Binder design against a bacterial PaaI family thioesterase

A tryptophan on one of the target's helices was the landmark of this site. On this bacterial PaaI family thioesterase, it lay between a short strand and a proline-rich loop, with another loop from near the N-terminus completing the surface.

Target sequence: MSARVPVEFRGQPEPFFALLGFDIDEVQPDFCRMRLPFRPALRTGGEMVHGGAIASLIDSAGVVAVWSNVPPEITRGATASMTVHYLAAAEGVDLVAEARIVRRGRSVVFVDVTVSSPDGEPVAKGTLVYKLSGGSSRQG

Starting binder, a helical minibinder of 84 residues: HLTPEEKEERKKRLAKQFTAFLPFFFSFMADPDAQSEEQREILRELARDLGVSDEEVEEALKSPAGMNRHFQELVRRFSEEMRQ

In silico complex, binder last:
């Protein structure tokens, strides 16, 4: 298995992120724009980009947006839930996700993500509920 | 001092460097003790490329809170640079 891993994946602490090949276009407090460049490995059984790759793009863009503006004492986080709505087929195209914070509570963050093709057509949308913890010795 | 073309090239370089840094940040936050010496060295190199001093990097590596503190500053700086 490891002998077949491309050189750019060796030493990677999160090989899945590297495998999908996300690129950050922009990060601002409470915002992330992330691209998923198309590759044939991202296809499902036809010409369509795999729904799992789209879901992964939504999750990753959302996580970056969450962590773009947290208090420094926060040390842990995880996606508690994610809903994805697939709006249109994406056949052999790059995808752009834009993640925006809807509400940032003390320990729970709500994120909206839109995914579009390069011509602006909607492909998917998602929401994340992201849980934060750490930074105090007592849990509430 | 920089031309518009030089500013755009710097933005592209910063975006690539920031993208490369992210998996190391999230992996460190998930389990700082699971990182290999090789991964820590790569993280140090990526941080230096992003303009983080050696002193700041070593402080960030001591704890998740320290690492997150420096990450928040990196995000702010990246955000300001992309608006130039």
């Amino acid at each position: 298995m490891s002998a077949r891993v491309p050189v750019e994946f060796r030493g990677q602490p999160e090989p899945f992120f590297a495998l999908l090949g996300f690129d950050i276009d922009e990060v601002q407090p409470d915002f992330c724009r992330m691209r998923l460049p198309f590759r044939p490995a991202l296809r499902t059984g036809g010409e369509m980009v795999h729904g799992g790759a789209i879901a992964s793009l939504i999750d990753s863009a959302g996580v970056v947006a969450v962590w773009s503006n947290v208090p420094p004492e926060i040390t842990r986080g995880a996606t508690a839930s994610m809903t994805v709505h697939y709006l249109a087929a994406a056949e052999g195209v790059d995808l752009v996700a834009e993640a925006r914070i809807v509400r940032r509570g003390r320990s729970v963050v709500f994120v909206d993500v839109t995914v579009s093709s390069p011509d602006g057509e909607p492909v998917a949308k998602g929401t994340l509920v992201y849980k934060l913890s750490g930074g105090s010795s007592r849990q509430g | 001092h920089l031309t518009p073309e030089e500013k755009e090239e710097r933005k592209k370089r910063l975006a690539k460097q920031f993208t490369a840094f992210l998996p190391f940040f999230f992996s460190f936050m998930a389990d700082p003790d699971a990182q290999s010496e090789e991964q820590r060295e790569i993280l140090r190199e990526l941080a230096r490329d992003l303009g983080v001093s050696d002193e700041e990097v070593e402080e960030a590596l001591k704890s998740p809170a320290g690492m997150n503190r420096h990450f928040q500053e990196l995000v702010r700086r990246f955000s300001e640079e992309m608006r130039q």

All structures here were modelled, and every effect on binding came from a calculation rather than an experiment.

At the start, binder F25, F26 and M29 from helix 1 and N68 and F71 from helix 4 surrounded that tryptophan, target W67. Binder F18 and F78 covered I24 and V27 on the target's strand. The starting sequence served as the first working design.

Trial 1 made P23D and N68D, and computed binding fell sharply. The variant could not be placed reliably. Binder P23 had rested on target E14 and F17, while N68 had hydrogen-bonded to the backbone of target P71, P72 and I74. Aspartate lacks asparagine's ability to donate to backbone carbonyls, and at position 23 it would bring charge to a hydrophobic contact, so either change could have been responsible.

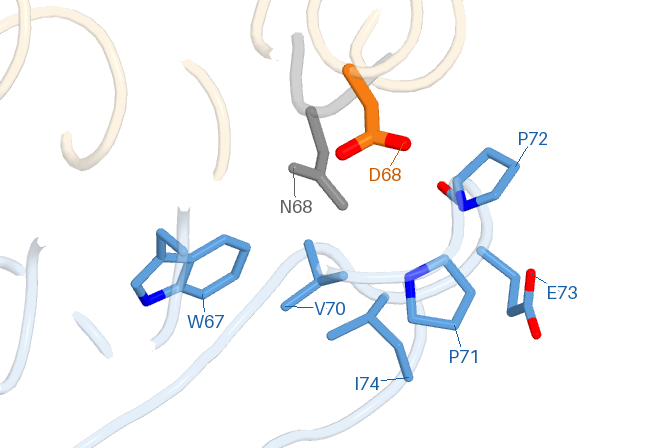
Binder N68D beside target W67, P71, P72 and I74, with the old side chain gray, the new one orange and target residues blue. Each close-up shows one of several predicted models, with close polar atoms joined by dashes; the text goes by what most predictions agree on, which may be fewer bonds.

Trial 2, F18K with R83I, was predicted to bind far more weakly. Lysine only grazed target I24, where the phenyl ring had covered both I24 and V27, and isoleucine gave up the hydrogen bond to target Q28. New contacts elsewhere, including a salt bridge from binder E45 to target R10, did not compensate. Uncovering the hydrophobic patch was a plausible cost.

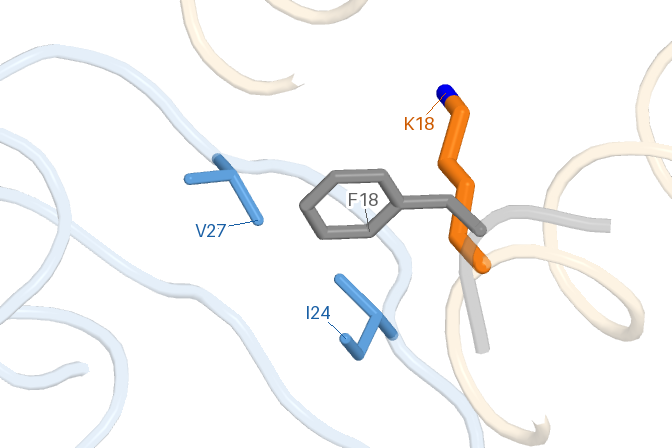
Binder F18K with target I24 and V27.

Trial 3 combined F25L, F71Y and V75T and was expected to hurt badly. No dependable binding mode emerged. Both phenylalanines had packed against target W67, and the valine against target S68. Shrinking one side chain and adding hydroxyls to the others may have spoiled this nonpolar cluster.

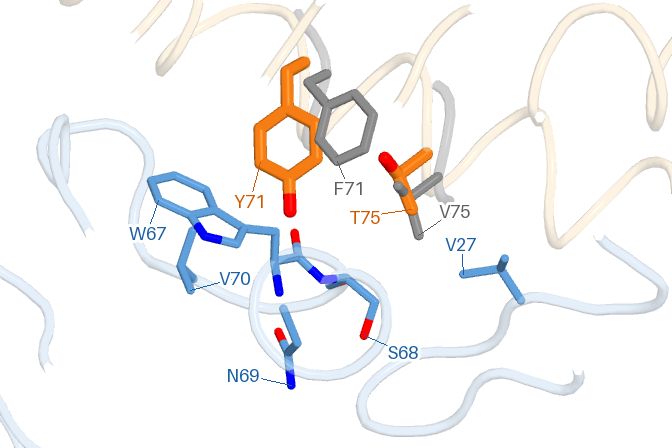
Binder F71Y and V75T laid onto the earlier design's pose, near target W67 and S68.

In trial 4, Q35M, Q39D and A65P sent computed binding far down, again leaving the pose uncertain. Binder Q35 had made no lasting contact, Q39 had hydrogen-bonded to the backbone of target G11, and A65 had brushed target P72 and T75. Aspartate may have broken that bond, or proline may have distorted helix 4.

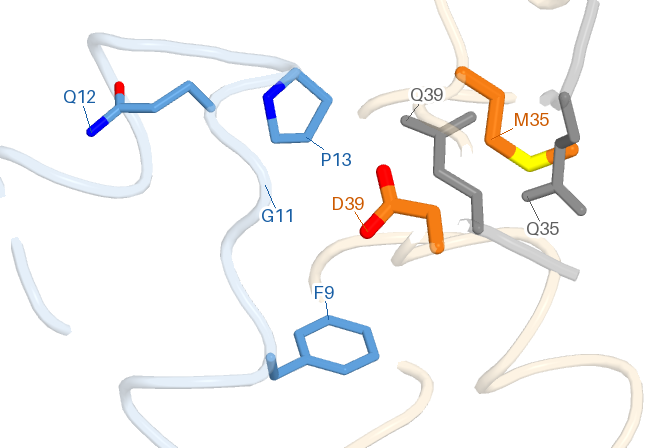
Binder Q39D and Q35M near target G11, Q12 and P13.

Trial 5 introduced A15R and F24Y, was predicted to bind more tightly, and became the working design. Alanine had scarcely reached target I24, whereas arginine lay along target D25 and hydrogen-bonded to its backbone. Tyrosine kept the ring contact with target P13 and added a hydrogen bond to the G11 backbone. Both extended the interface without giving up packing, though their shares could not be separated.

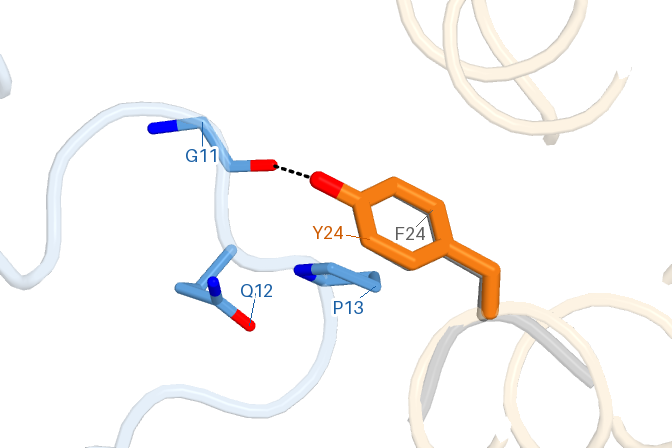
Binder F24Y with target G11, Q12 and P13.

With P64K, G66A and E73I in trial 6, computed binding went up, and all three were carried forward. Lysine packed on target T75 as proline had, binder positions 66 and 73 stayed off the target, and binder R76 gained a contact with target P29. The contacts explained little. Replacing proline and glycine with better helix formers may have steadied helix 4.

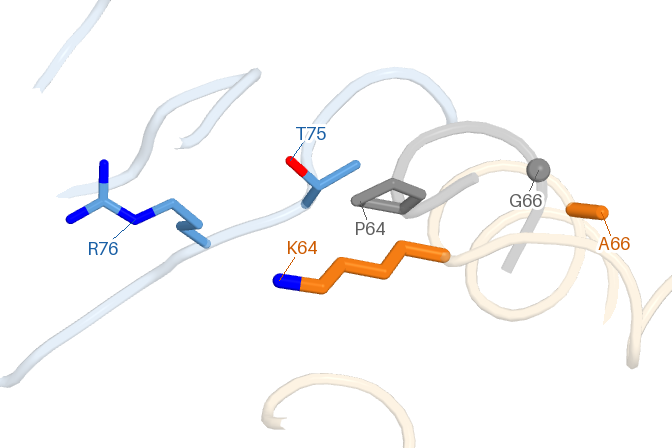
Binder P64K and G66A near target T75 and R76.

Trial 7 brought F18Y, T19S and A30S, and computed binding went down. Tyrosine lost the hold on target I24 and V27, and binder P23 slipped off target P13. Serine 19 preserved threonine's packing and backbone hydrogen bond at target I24, while serine 30 just reached target E14. Position 18 was therefore the likeliest source of the loss.

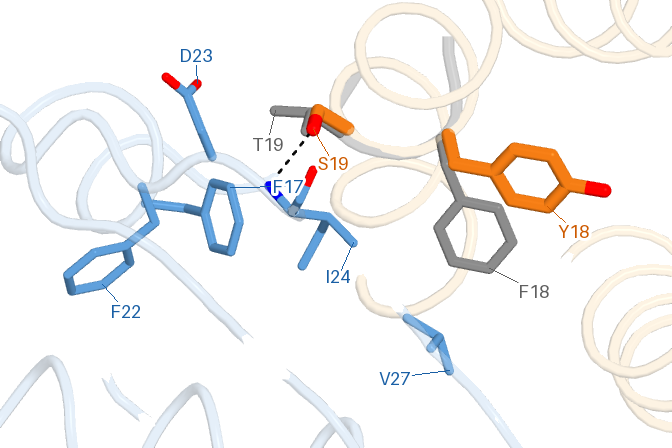
Binder T19S and F18Y near target F17, I24 and V27.

Trial 8 grouped F18Y with A30Q and R76N and was expected to hurt. This time tyrosine stayed on target I24 and V27, although binder P23 again left P13. The shorter N76 lost arginine's hydrogen bond to target N69 and most of its contact with P29, and Q30 engaged nothing. The two trials cast doubt on a hydroxyl at position 18 without isolating it.

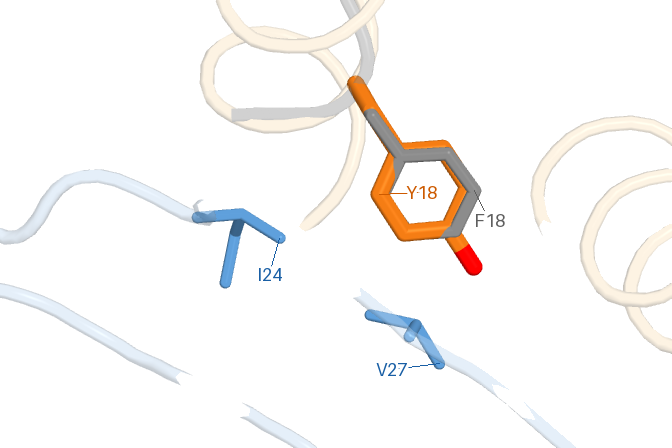
Binder F18Y against target I24 and V27.

Trial 9, L22I and F71D, was predicted to bind much more weakly, and no trustworthy pose was found. Binder L22 had fitted among target F17, I24 and V64, where a differently branched side chain might sit poorly. Trading the ring against target W67 for a small, charged group was probably the harsher change.

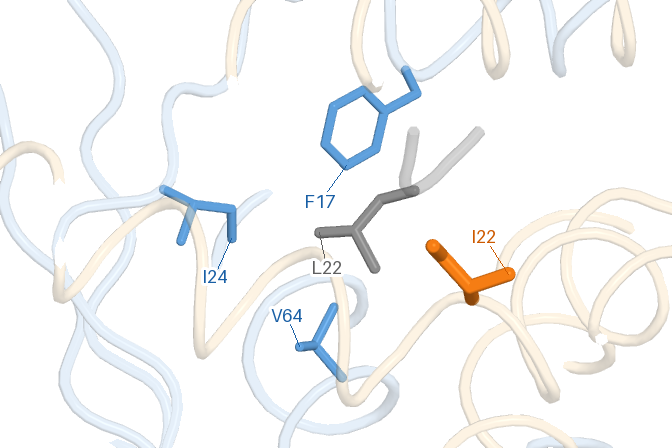
Binder L22I laid onto the earlier design's pose, among target F17, I24 and V64.

Trial 10 paired Y24F with S36T and left computed binding about level, so neither was kept. Phenylalanine lost tyrosine's contact with target P13, while threonine packed on target G11, which serine had only skimmed. Binder R83 also regained its hydrogen bond to target Q28. The gains and loss may have cancelled.

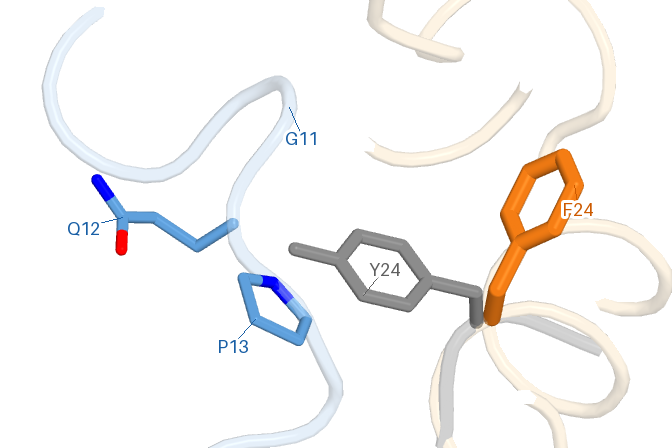
Binder Y24F beside target G11, Q12 and P13.

In trial 11, L22S, V75P and R83K lowered computed binding steeply. The model could not settle on a complex. Serine was presumably too small and polar for leucine's hydrophobic niche, and proline risked kinking helix 4 where valine had met target V27, Q28 and S68. Binder R83 had made only a glancing contact with Q28, so it seemed a lesser suspect.

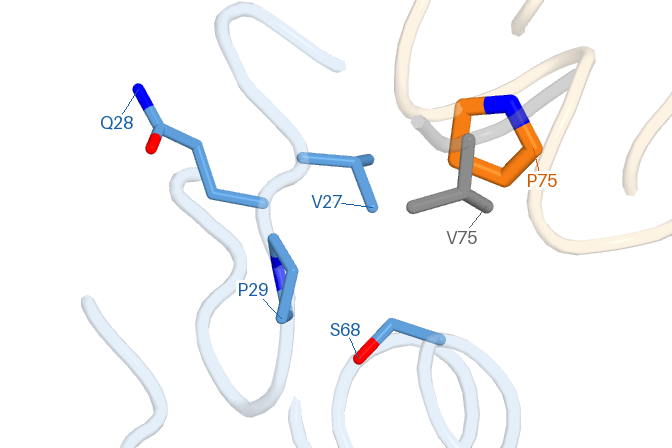
Binder V75P near target V27, Q28 and S68.

Trial 12 tested Q35H and A65K, with no appreciable predicted effect. Histidine just reached target P13, and lysine packed on target E73, beyond alanine's reach. Binder helix 4 gained hydrogen bonds to target S68 and Q28, but binder V75 lost V27 and Q28, and P23 lost P13. The working design stood.

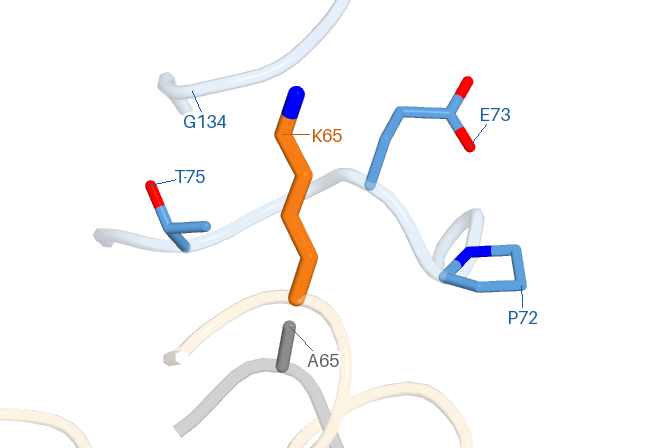
Binder A65K near target P72, E73 and T75.

Trial 13 made A30I, A34Q and A65L, and computed binding hardly moved, so these too were dropped. Leucine packed on target E73 and T75, but binder N68 and R69 lost their packing on target P72. Glutamine gave up alanine's contact with target R10 and its backbone bond to G11. Binder position 30 remained idle.

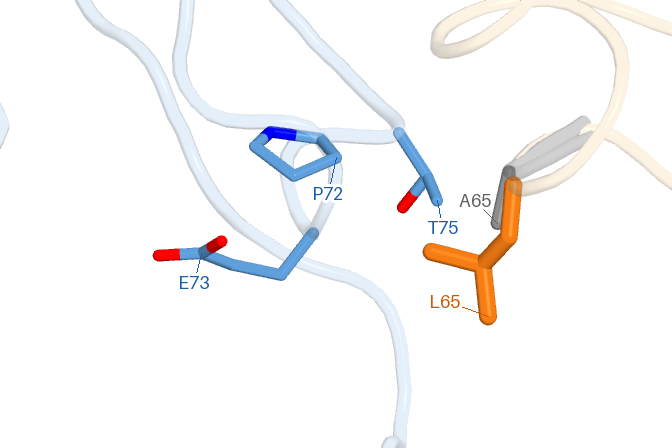
Binder A65L with target P72, E73 and T75.

Trial 14, P23K and A34H, was predicted to bind more weakly. Proline had nestled against target P13, E14 and F17, whereas lysine merely grazed F17. Histidine lost alanine's contacts at R10 and nearly all of those at G11. Since a similar loss at position 34 had been tolerated in trial 13, the compact proline was probably what mattered.

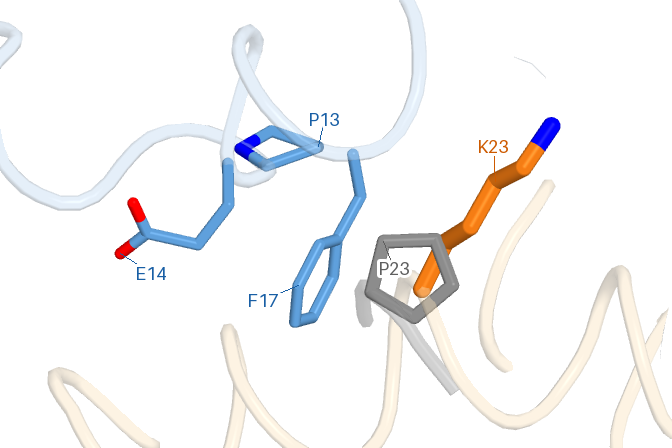
Binder P23K with target P13, E14 and F17.

Trial 15 combined E9A, L46F and A65K, was expected to help, and became the working design. Binder positions 9 and 46 touched no target residue before or after. Lysine now lay across target E73, T75 and G135 and hydrogen-bonded to the G135 backbone. Binder P23 gained a backbone hydrogen bond with target E14, and S36 packed on G11. A65K had brought no net gain in trial 12, so its partners may have contributed through the binder's own fold.

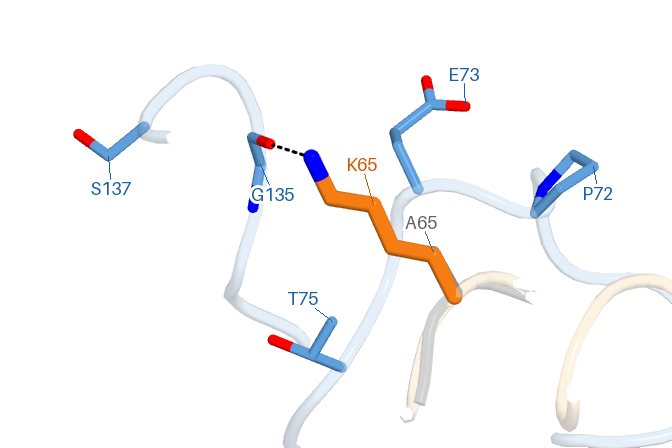
Binder A65K with target E73, T75 and G135.

Trial 16 made T19I, Y24R and K65E, and computed binding dropped a long way. Isoleucine packed on target F17, F22, D23 and I24 but forfeited threonine's hydrogen bond to the I24 backbone. Arginine abandoned target Q12 and P13, and neighbouring bonds to that loop vanished, including binder D31's salt bridge with R10. Glutamate lost G135 and sat against target E73, where like charges may have repelled.

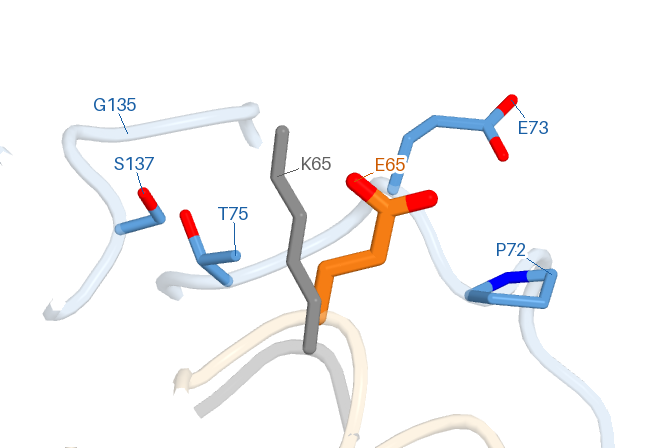
Binder K65E near target P72, E73 and G135.

The best design was that of trial 15, carrying E9A, A15R, F24Y, L46F, P64K, A65K, G66A and E73I. It was predicted to bind far more tightly than the start, with a confidently modelled interface.

Final sequence: HLTPEEKEARKKRLRKQFTAFLPYFFSFMADPDAQSEEQREILREFARDLGVSDEEVEEALKSKKAMNRHFQILVRRFSEEMRQ

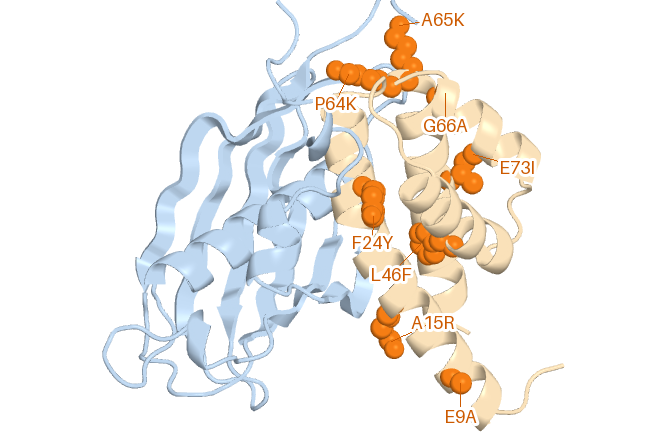
The final complex, with the target pale blue, the binder pale orange and side chains that differ from the start as orange spheres.

The predictions favored a hydrophobic core: binder F25, F26, M29 and F71 around target W67, F18 and F78 over target I24 and V27, L22 among target F17, I24 and V64, and P23 against target P13 and F17. Around it they favored side chains able to hydrogen-bond to the target's backbone, namely R15 to D25, a small hydroxyl at 19 to I24, and the amides N68 and Q72 to the stretch from W67 to I74. Tyrosine at binder position 24 and lysine at 65 suited the edges.

Variants that put charge into the core, new prolines into helix 4, or acids at binder positions 39, 65 or 68 all had weaker predicted binding, as did those with tyrosine at 18. Because every trial made several changes, these preferences were inferred from groups and remained unproven for any single residue.